# Mutating a minibinder against malonate decarboxylase acyl carrier protein

The target was the malonate decarboxylase acyl carrier protein from Lentisphaerota.

Target sequence: MEHLEYEFREAGGETKARQSYVLTGVVASGNLEVLMQPKNLEGGCRFVIDTAAKGFAASWQAVLMDFMARFRPANLLVEINDHAASPAVVSLRLDQAYELLTGK

Starting binder sequence: HNKKEKEKRKMIKKILKTLEDDIKFIIRKYFEKLKDAFESEEGPTLEKVLSITISSPSLLLIRISNAIIGIYEALNQ

Folding the sequences together gives this model.
């Protein structure tokens, strides 16, 4: 088990949430659970990750940077419980959660 | 002891619900990407269409395979 935290600050980002939080996914083989919610982080976003797979910090950073570049969210707290999901599955879950949260 | 069996069923239901939602999401995004490619100013390029055509089935296969493994593991706990 490894615990990772990432913070991103992007100028001009925006998140228009339609609900107070989204919880989606499941902690099972090759999968993850994501809790995503608005949080006053002075425009920033924070990701808190508990993962069953050690040594993938660079891969997590790359996946999260891609998510940030595509959606440019702001004031978002994302808590992840991961059971060795691949980068494609992580991106899928994040995109799904963001779409549910924002109604897009 | 009945509690353990209820928890197994809850886990399997959650795996199946997550799989259902993922399949719907992947399929919808696939068709959205194809539509965007055909409506773009450049139109659909071979590289763009191949990338879209391969990526969604691959992701579906990953999700289905992992769900089967997850169910097997839940049943054998």
């Amino acid at each position: 088990m490894e615990h990772l935290e990432y913070e991103f600050r992007e100028a001009g980002g925006e998140t228009k949430a339609r609900q107070s939080y989204v919880l989606t996914g499941v902690v099972a083989s090759g999968n993850l659970e994501v809790l995503m919610q608005p949080k006053n982080l002075e425009g920033g976003c924070r990701f808190v990750i508990d993962t069953a797979a050690k040594g993938f910090a660079a891969s997590w950073q790359a996946v999260l940077m891609d998510f940030m570049a595509r959606f440019r969210p702001a004031n978002l707290l994302v808590e992840i419980n991961d059971h060795a999901a691949s980068p494609a599955v992580v991106s899928l879950r994040l995109d799904q959660a963001y779409e549910l949260l924002t109604g897009k | 002891h009945n509690k353990k069996e209820k928890e197994k069923r809850k886990m399997i239901k959650k795996i199946l619900k997550t799989l259902e939602d993922d399949i719907k999401f992947i399929i919808r995004k696939y068709f959205e990407k194809l539509k965007d490619a055909f409506e773009s100013e450049e139109g659909p390029t071979l590289e763009k269409v191949l990338s879209i055509t391969i990526s969604s089935p691959s992701l579906l296969l990953i999700r289905i395979s992992n769900a089967i493994i997850g169910i097997y593991e839940a049943l054998n706990q």

All structures and binding effects here were computed rather than measured, so read them as predictions.

## Around target V89, L92 and R93

The first candidate was L59F+G70N, and predicted binding went down sharply. In the starting design, the initial parent, L59 on binder helix 2 lay against target A88 and L92, while binder G70 grazed target S29. The mutant could not be placed reliably on the target. Both mutations added bulk, so crowding was plausible, but neither could be singled out.

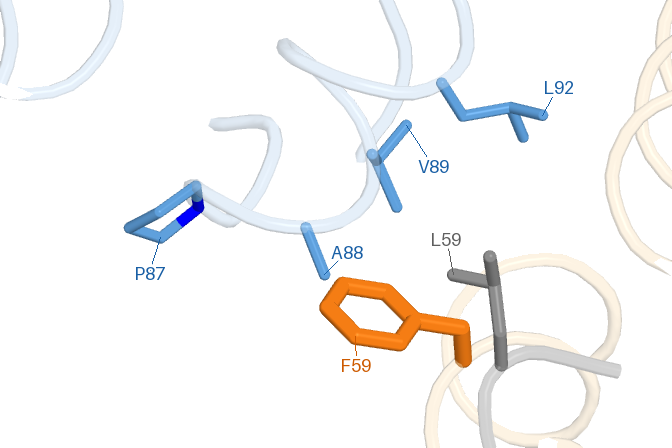
L59F overlaid on the parent's pose, with the old side chain gray, the new one orange, and target P87, A88, V89 and L92 blue. Each close-up shows one of several predicted models, with close polar atoms joined by dashes; the text goes by what most predictions agree on, which may be fewer bonds.

Following D22Y+R63H, modelled binding was greatly reduced. D22 on binder helix 1 had formed a salt bridge with target R93 and a hydrogen bond to target Q96, and had touched target L92. Binder R63 had covered target V89 and L92. No trustworthy pose emerged for the mutant. Tyrosine could not have kept the salt bridge, which may have mattered, though the histidine could also have contributed.

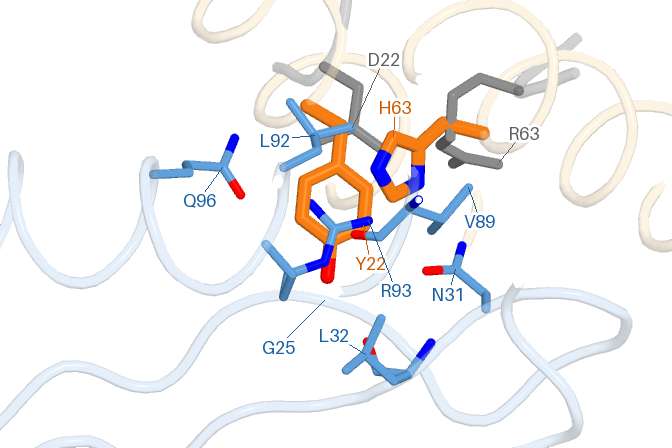
D22Y+R63H overlaid on the parent's pose, near target N31, V89, L92, R93 and Q96.

In this model, D21P+R63I appeared to leave the binder no better or worse at binding. Isoleucine removed a positive charge from beside target R93, but only skimmed target V89 and L92, so less repulsion may have been offset by poorer packing. Binder position 21 brushed target Q96 either way, and proline's tendency to disrupt helices brought no evident net cost.

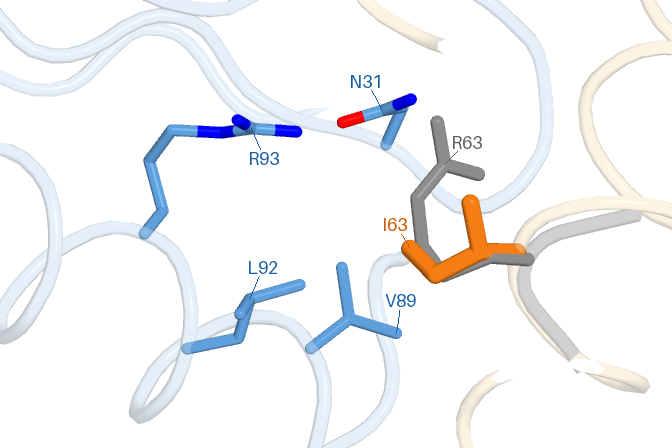
R63I beside target N31, V89, L92 and R93.

With D21L+R63Q, predicted binding improved. Binder Q63 kept the packing against target V89 and L92 without putting a like charge near target R93, while binder L21 remained marginal to target Q96. Elsewhere, binder T18 gained a hydrogen bond to the backbone of target G25, and binder D22 lost its contacts with target L92 and Q96. Neutral packing at position 63 was the likeliest explanation, although it was not tested alone. This candidate became the parent.

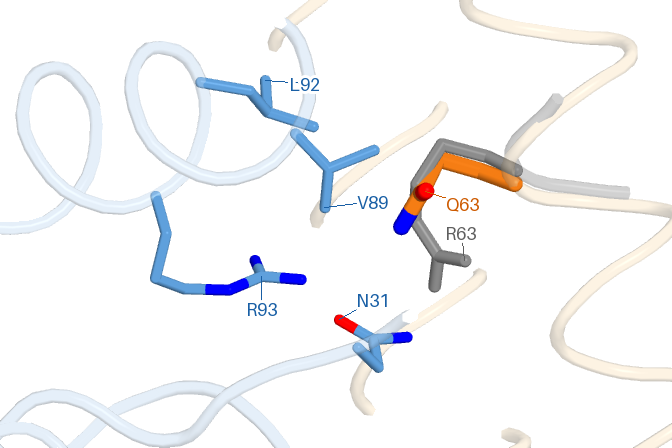
R63Q beside target N31, V89, L92 and R93.

For L21N+Q63L, predicted binding stayed about level. Binder L63 covered target V89 and L92 as glutamine had, and binder N21 hardly reached target Q96. Binder D22 recovered its hydrogen bond to target Q96, and binder I69 settled against target S29, without a net benefit. This suggested that position 63 could take either of these medium-sized, uncharged side chains. The parent kept L21 and Q63.

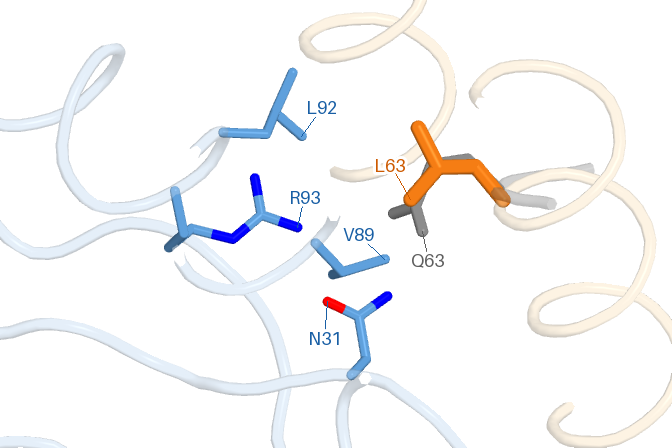
Q63L beside target N31, V89, L92 and R93.

## Binder helix 2 and the surface near target S86 and A88

Following Y30M+I62E, computed binding was enhanced. Binder I62 had only grazed target V89, whereas E62 packed against it and hydrogen-bonded to target S86. Glutamate suited a site with both needs, offering methylene groups for the valine and a carboxylate for the serine hydroxyl. Binder position 30 had no persistent target contact before or after, so the contacts pointed toward E62 without excluding an indirect effect of M30. Both mutations entered the parent.

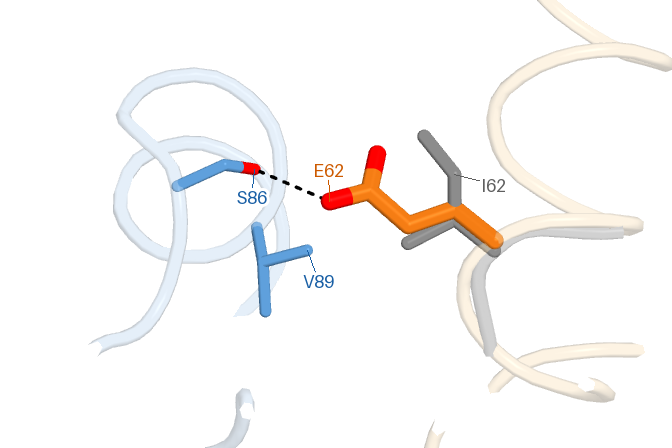
I62E with target S86 and V89.

In the model, I15A+L59Q appeared to leave the binder worse at binding. Binder I15 had rested on V26 and A28 in a target loop, and alanine kept just a glancing contact with the valine. Binder Q59 still lay against target L92, but exchanged packing on target A88 for a hydrogen bond to its backbone. That bond apparently did not repay the nonpolar contact lost across the two sites.

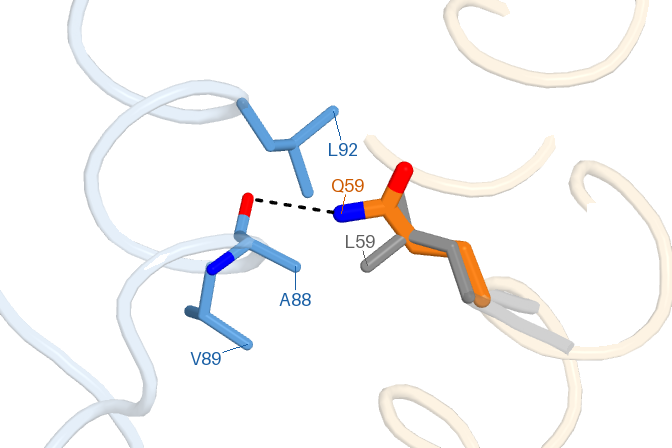
L59Q with target A88, V89 and L92.

With T53I, predicted binding held steady. Neither threonine nor isoleucine at this helix 2 position made a lasting contact with the target, consistent with the added hydrophobic surface having nothing there to cover. The mutation was not kept.

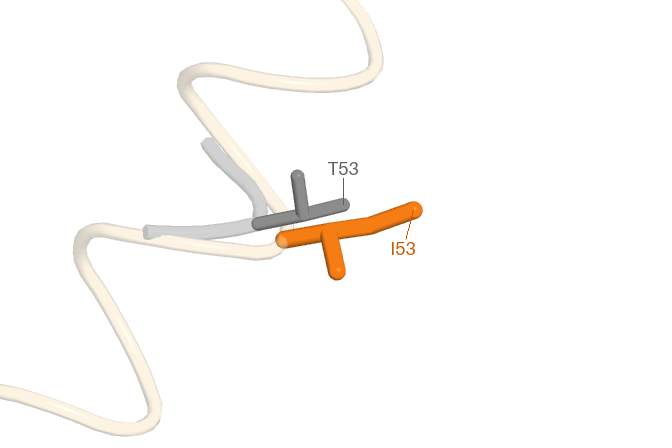
T53I, with no target residue near enough to draw.

For L59K+E62D, predicted binding went down. Binder K59 lost leucine's contacts with target A88 and L92, a nonpolar patch with little to offer a charged amine. Binder D62 held neither target S86 nor V89, probably because aspartate, despite its matching charge, was one methylene shorter than glutamate. Binder Q63 also slipped off target L92. The cost could not be divided between the two mutations.

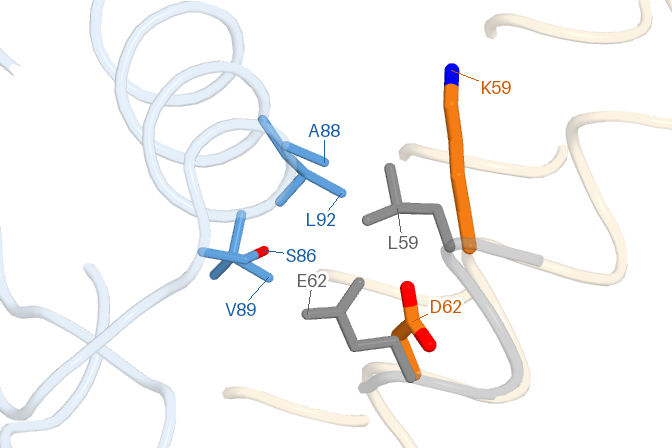
L59K+E62D with target S86, A88, V89 and L92.

Following I26M+Q63Y, modelled binding was much reduced. The mutated residues kept their packing partners, M26 on target L92 and Y63 on target V89 and L92. However, the hydrogen bond that Q63 made to target N31 in this parent disappeared. Binder L59 also came away from target A88 and L92, and binder T18 lost its bond to target G25. The bulky ring may have wedged the surfaces apart, though methionine could have shared the blame.

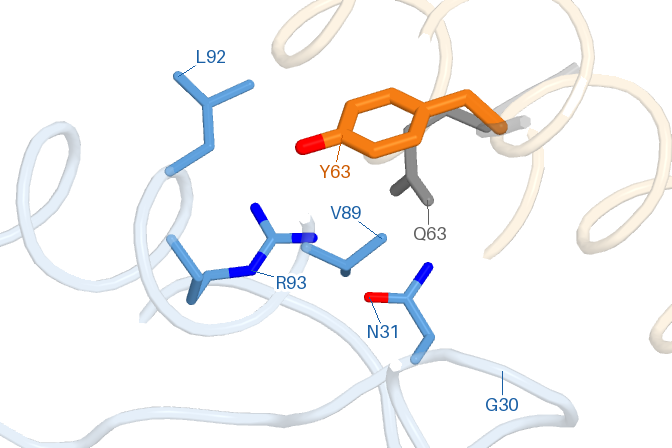
Q63Y among target G30, N31, V89, L92 and R93.

## Toward target E99 and the loop at V26

In this model, R28W+E62P appeared to make the binder worse at binding. Binder R28 had formed a salt bridge with target E99, which tryptophan replaced with packing against target E99 and K104. Binder P62 gave up glutamate's contacts with target S86 and V89, and may also have strained helix 2. The tryptophan's new contacts evidently did not compensate for these changes.

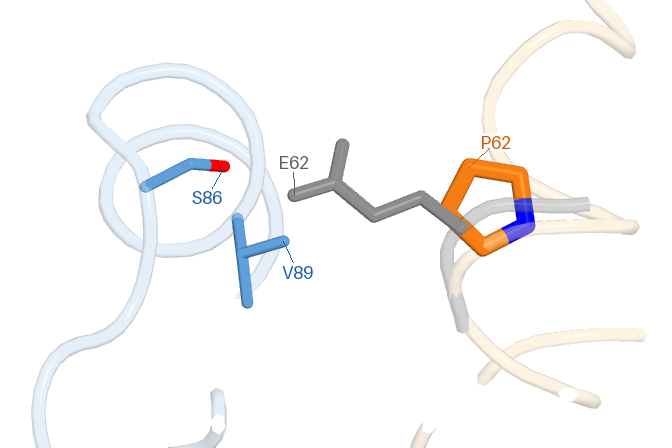
E62P with target S86 and V89.

With F25K+N66D, predicted binding weakened severely. Binder F25 had spread across L92, D95, Q96 and E99 on the target helix, while binder N66 had sat against target G30 and hydrogen-bonded to its backbone. The mutant had no dependable pose. Even with target acids nearby, lysine may have been a poor substitute for a broad aromatic face. Aspartate also lacked asparagine's side-chain hydrogen bond donor, so either mutation could have been responsible.

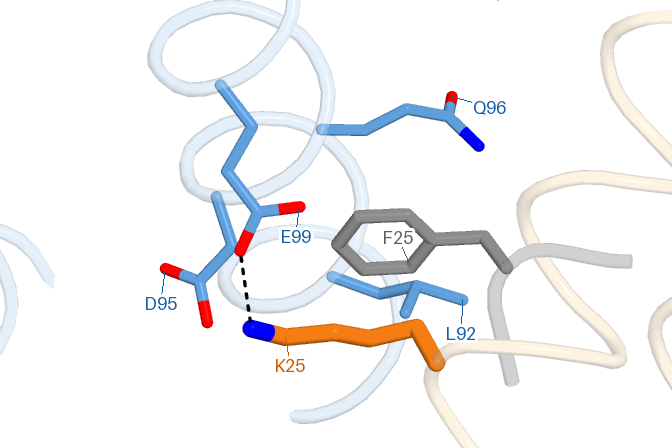
F25K with target L92, D95, Q96 and E99.

For T18S+K29M, predicted binding dropped. Binder S18 still touched target G25 and V26 but lost the backbone hydrogen bond despite retaining a hydroxyl, perhaps because threonine's methyl group had helped orient it. Binder M29 scarcely reached target E99 and, being neutral, could not replace lysine's salt bridge. Each mutation thus removed a polar interaction.

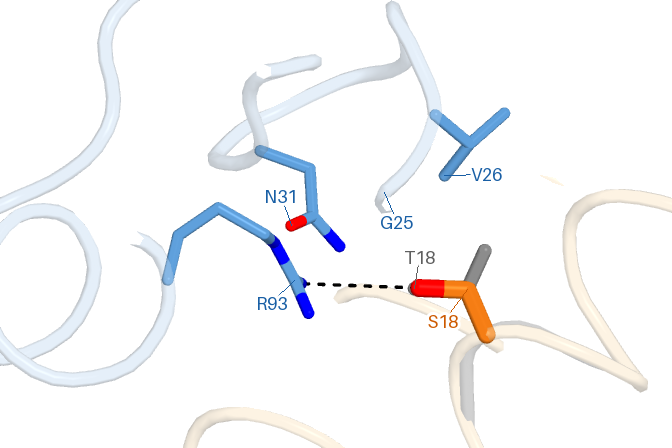
T18S with target G25, V26, N31 and R93.

Following K14Y+D22L, computed binding was drastically reduced. Binder K14 had lain along target V26 and paired with target E33, while binder D22 had paired with target R93. Neither replacement could form a salt bridge, and no reliable pose was found. The D22Y candidate had fared similarly, which hinted that the aspartate mattered, although it was never changed alone.

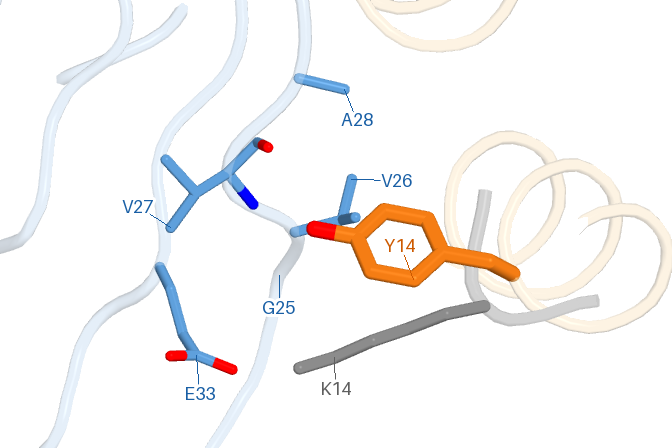
K14Y overlaid on the parent's pose, near target G25, V26, V27, A28 and E33.

## Outlying binder positions and the target A88/L92 patch

In the model, K33N appeared to leave binding about where it was. This helix 1 position had no stable target contact with either side chain, so unlike binder K14 or K29, this lysine had no salt bridge across the interface to lose. The parent kept K33.

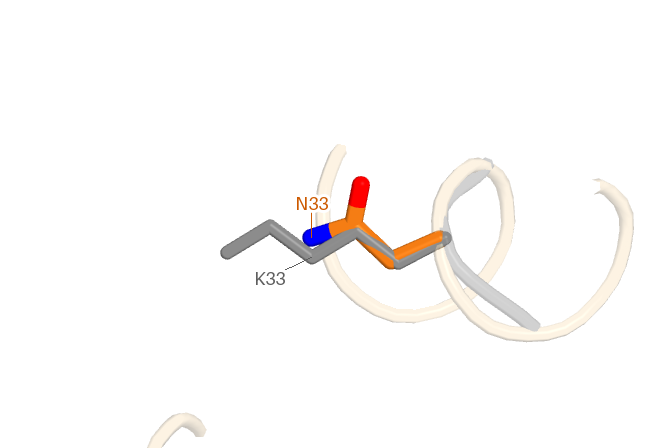
K33N, with no target residue within drawing range.

With L59G, predicted binding weakened greatly. Glycine left nothing to cover target A88 and L92, and its flexibility may also have loosened binder helix 2. Because this mutation came alone, it tied the loss directly to position 59, supporting what the earlier paired mutations had only suggested about the leucine.

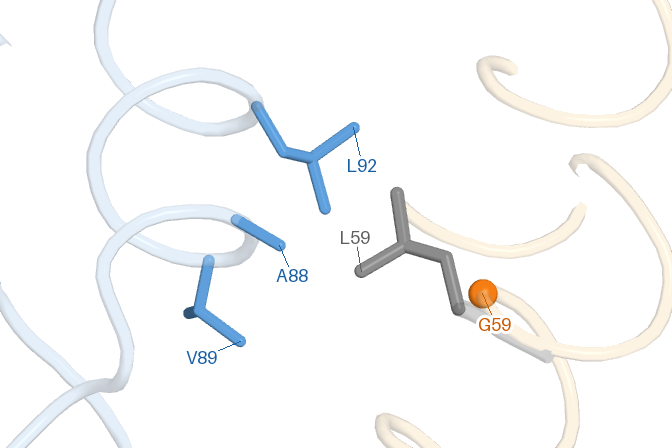
L59G with target A88, V89 and L92.

For P57I, predicted binding went up. Neither residue held a steady contact with the target, so the contacts did not explain the gain. One possibility was that replacing proline, which lacks a backbone amide hydrogen, steadied helix 2 near binder L59. This candidate became the parent.

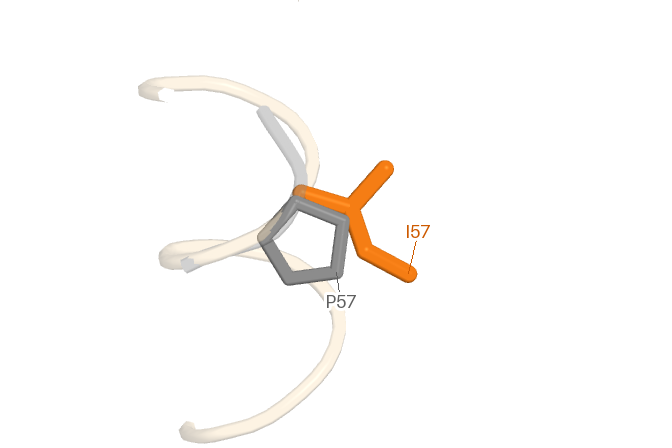
P57I, with no target residue close enough to show.

Following M11E+L59G, modelled binding was reduced. Binder M11 had only brushed target V26 and V27, and E11 kept a faint contact with the latter. Binder G59 again left target A88 and L92, while binder D22 lost the packing on target L92 that it had regained in this parent, and binder Q63 lost its bond to target N31. Given its earlier effect alone, L59G was the probable main cause.

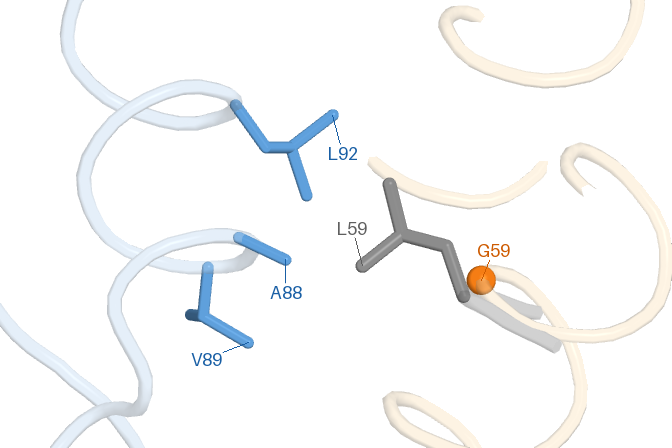
L59G, from the M11E+L59G candidate, with target A88, V89 and L92.

## The whole interface

The best design was the P57I candidate, which carried D21L+Y30M+P57I+I62E+R63Q relative to the start. It was predicted to bind far better than the starting binder, and its interface was modelled with confidence.

Final binder sequence: HNKKEKEKRKMIKKILKTLELDIKFIIRKMFEKLKDAFESEEGPTLEKVLSITISSISLLLEQISNAIIGIYEALNQ

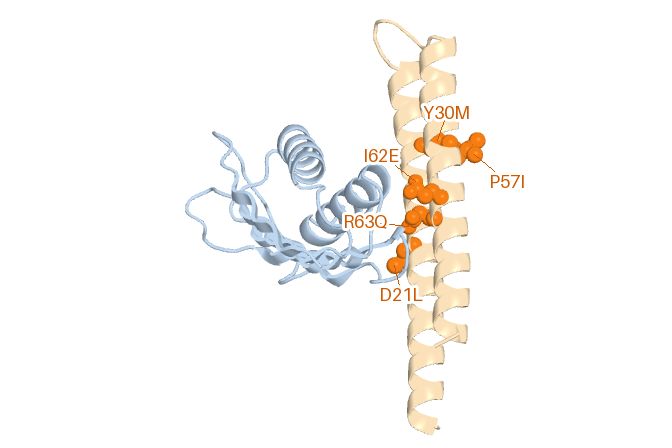
The final complex, with the target pale blue, the binder pale orange, and side chains that differ from the start as orange spheres.

The predictions favored hydrophobic cover around target L92, supplied by an aromatic F25 and aliphatic I26 and L59 on the binder. The evidence was most direct for L59, which also covered target A88. Nearby, they favored glutamate at binder position 62, long enough to reach target S86 and V89, and a medium-sized neutral residue at position 63, such as glutamine or leucine. Isoleucine was preferred to proline at binder position 57.

Around that center, the favored design kept salt bridges from binder K14 to target E33, binder D22 to target R93, and binder R28 and K29 to target E99. It held the target loop with a nonpolar I15 and with T18 and N66, which hydrogen-bonded to the backbone of target G25 and G30, respectively.

Mostly on the evidence of paired mutations, the predictions argued against replacing binder L59 or F25, putting aspartate or proline at position 62, placing a ring or positive charge at position 63, trimming I15 or T18, and neutralizing the salt-bridging residues.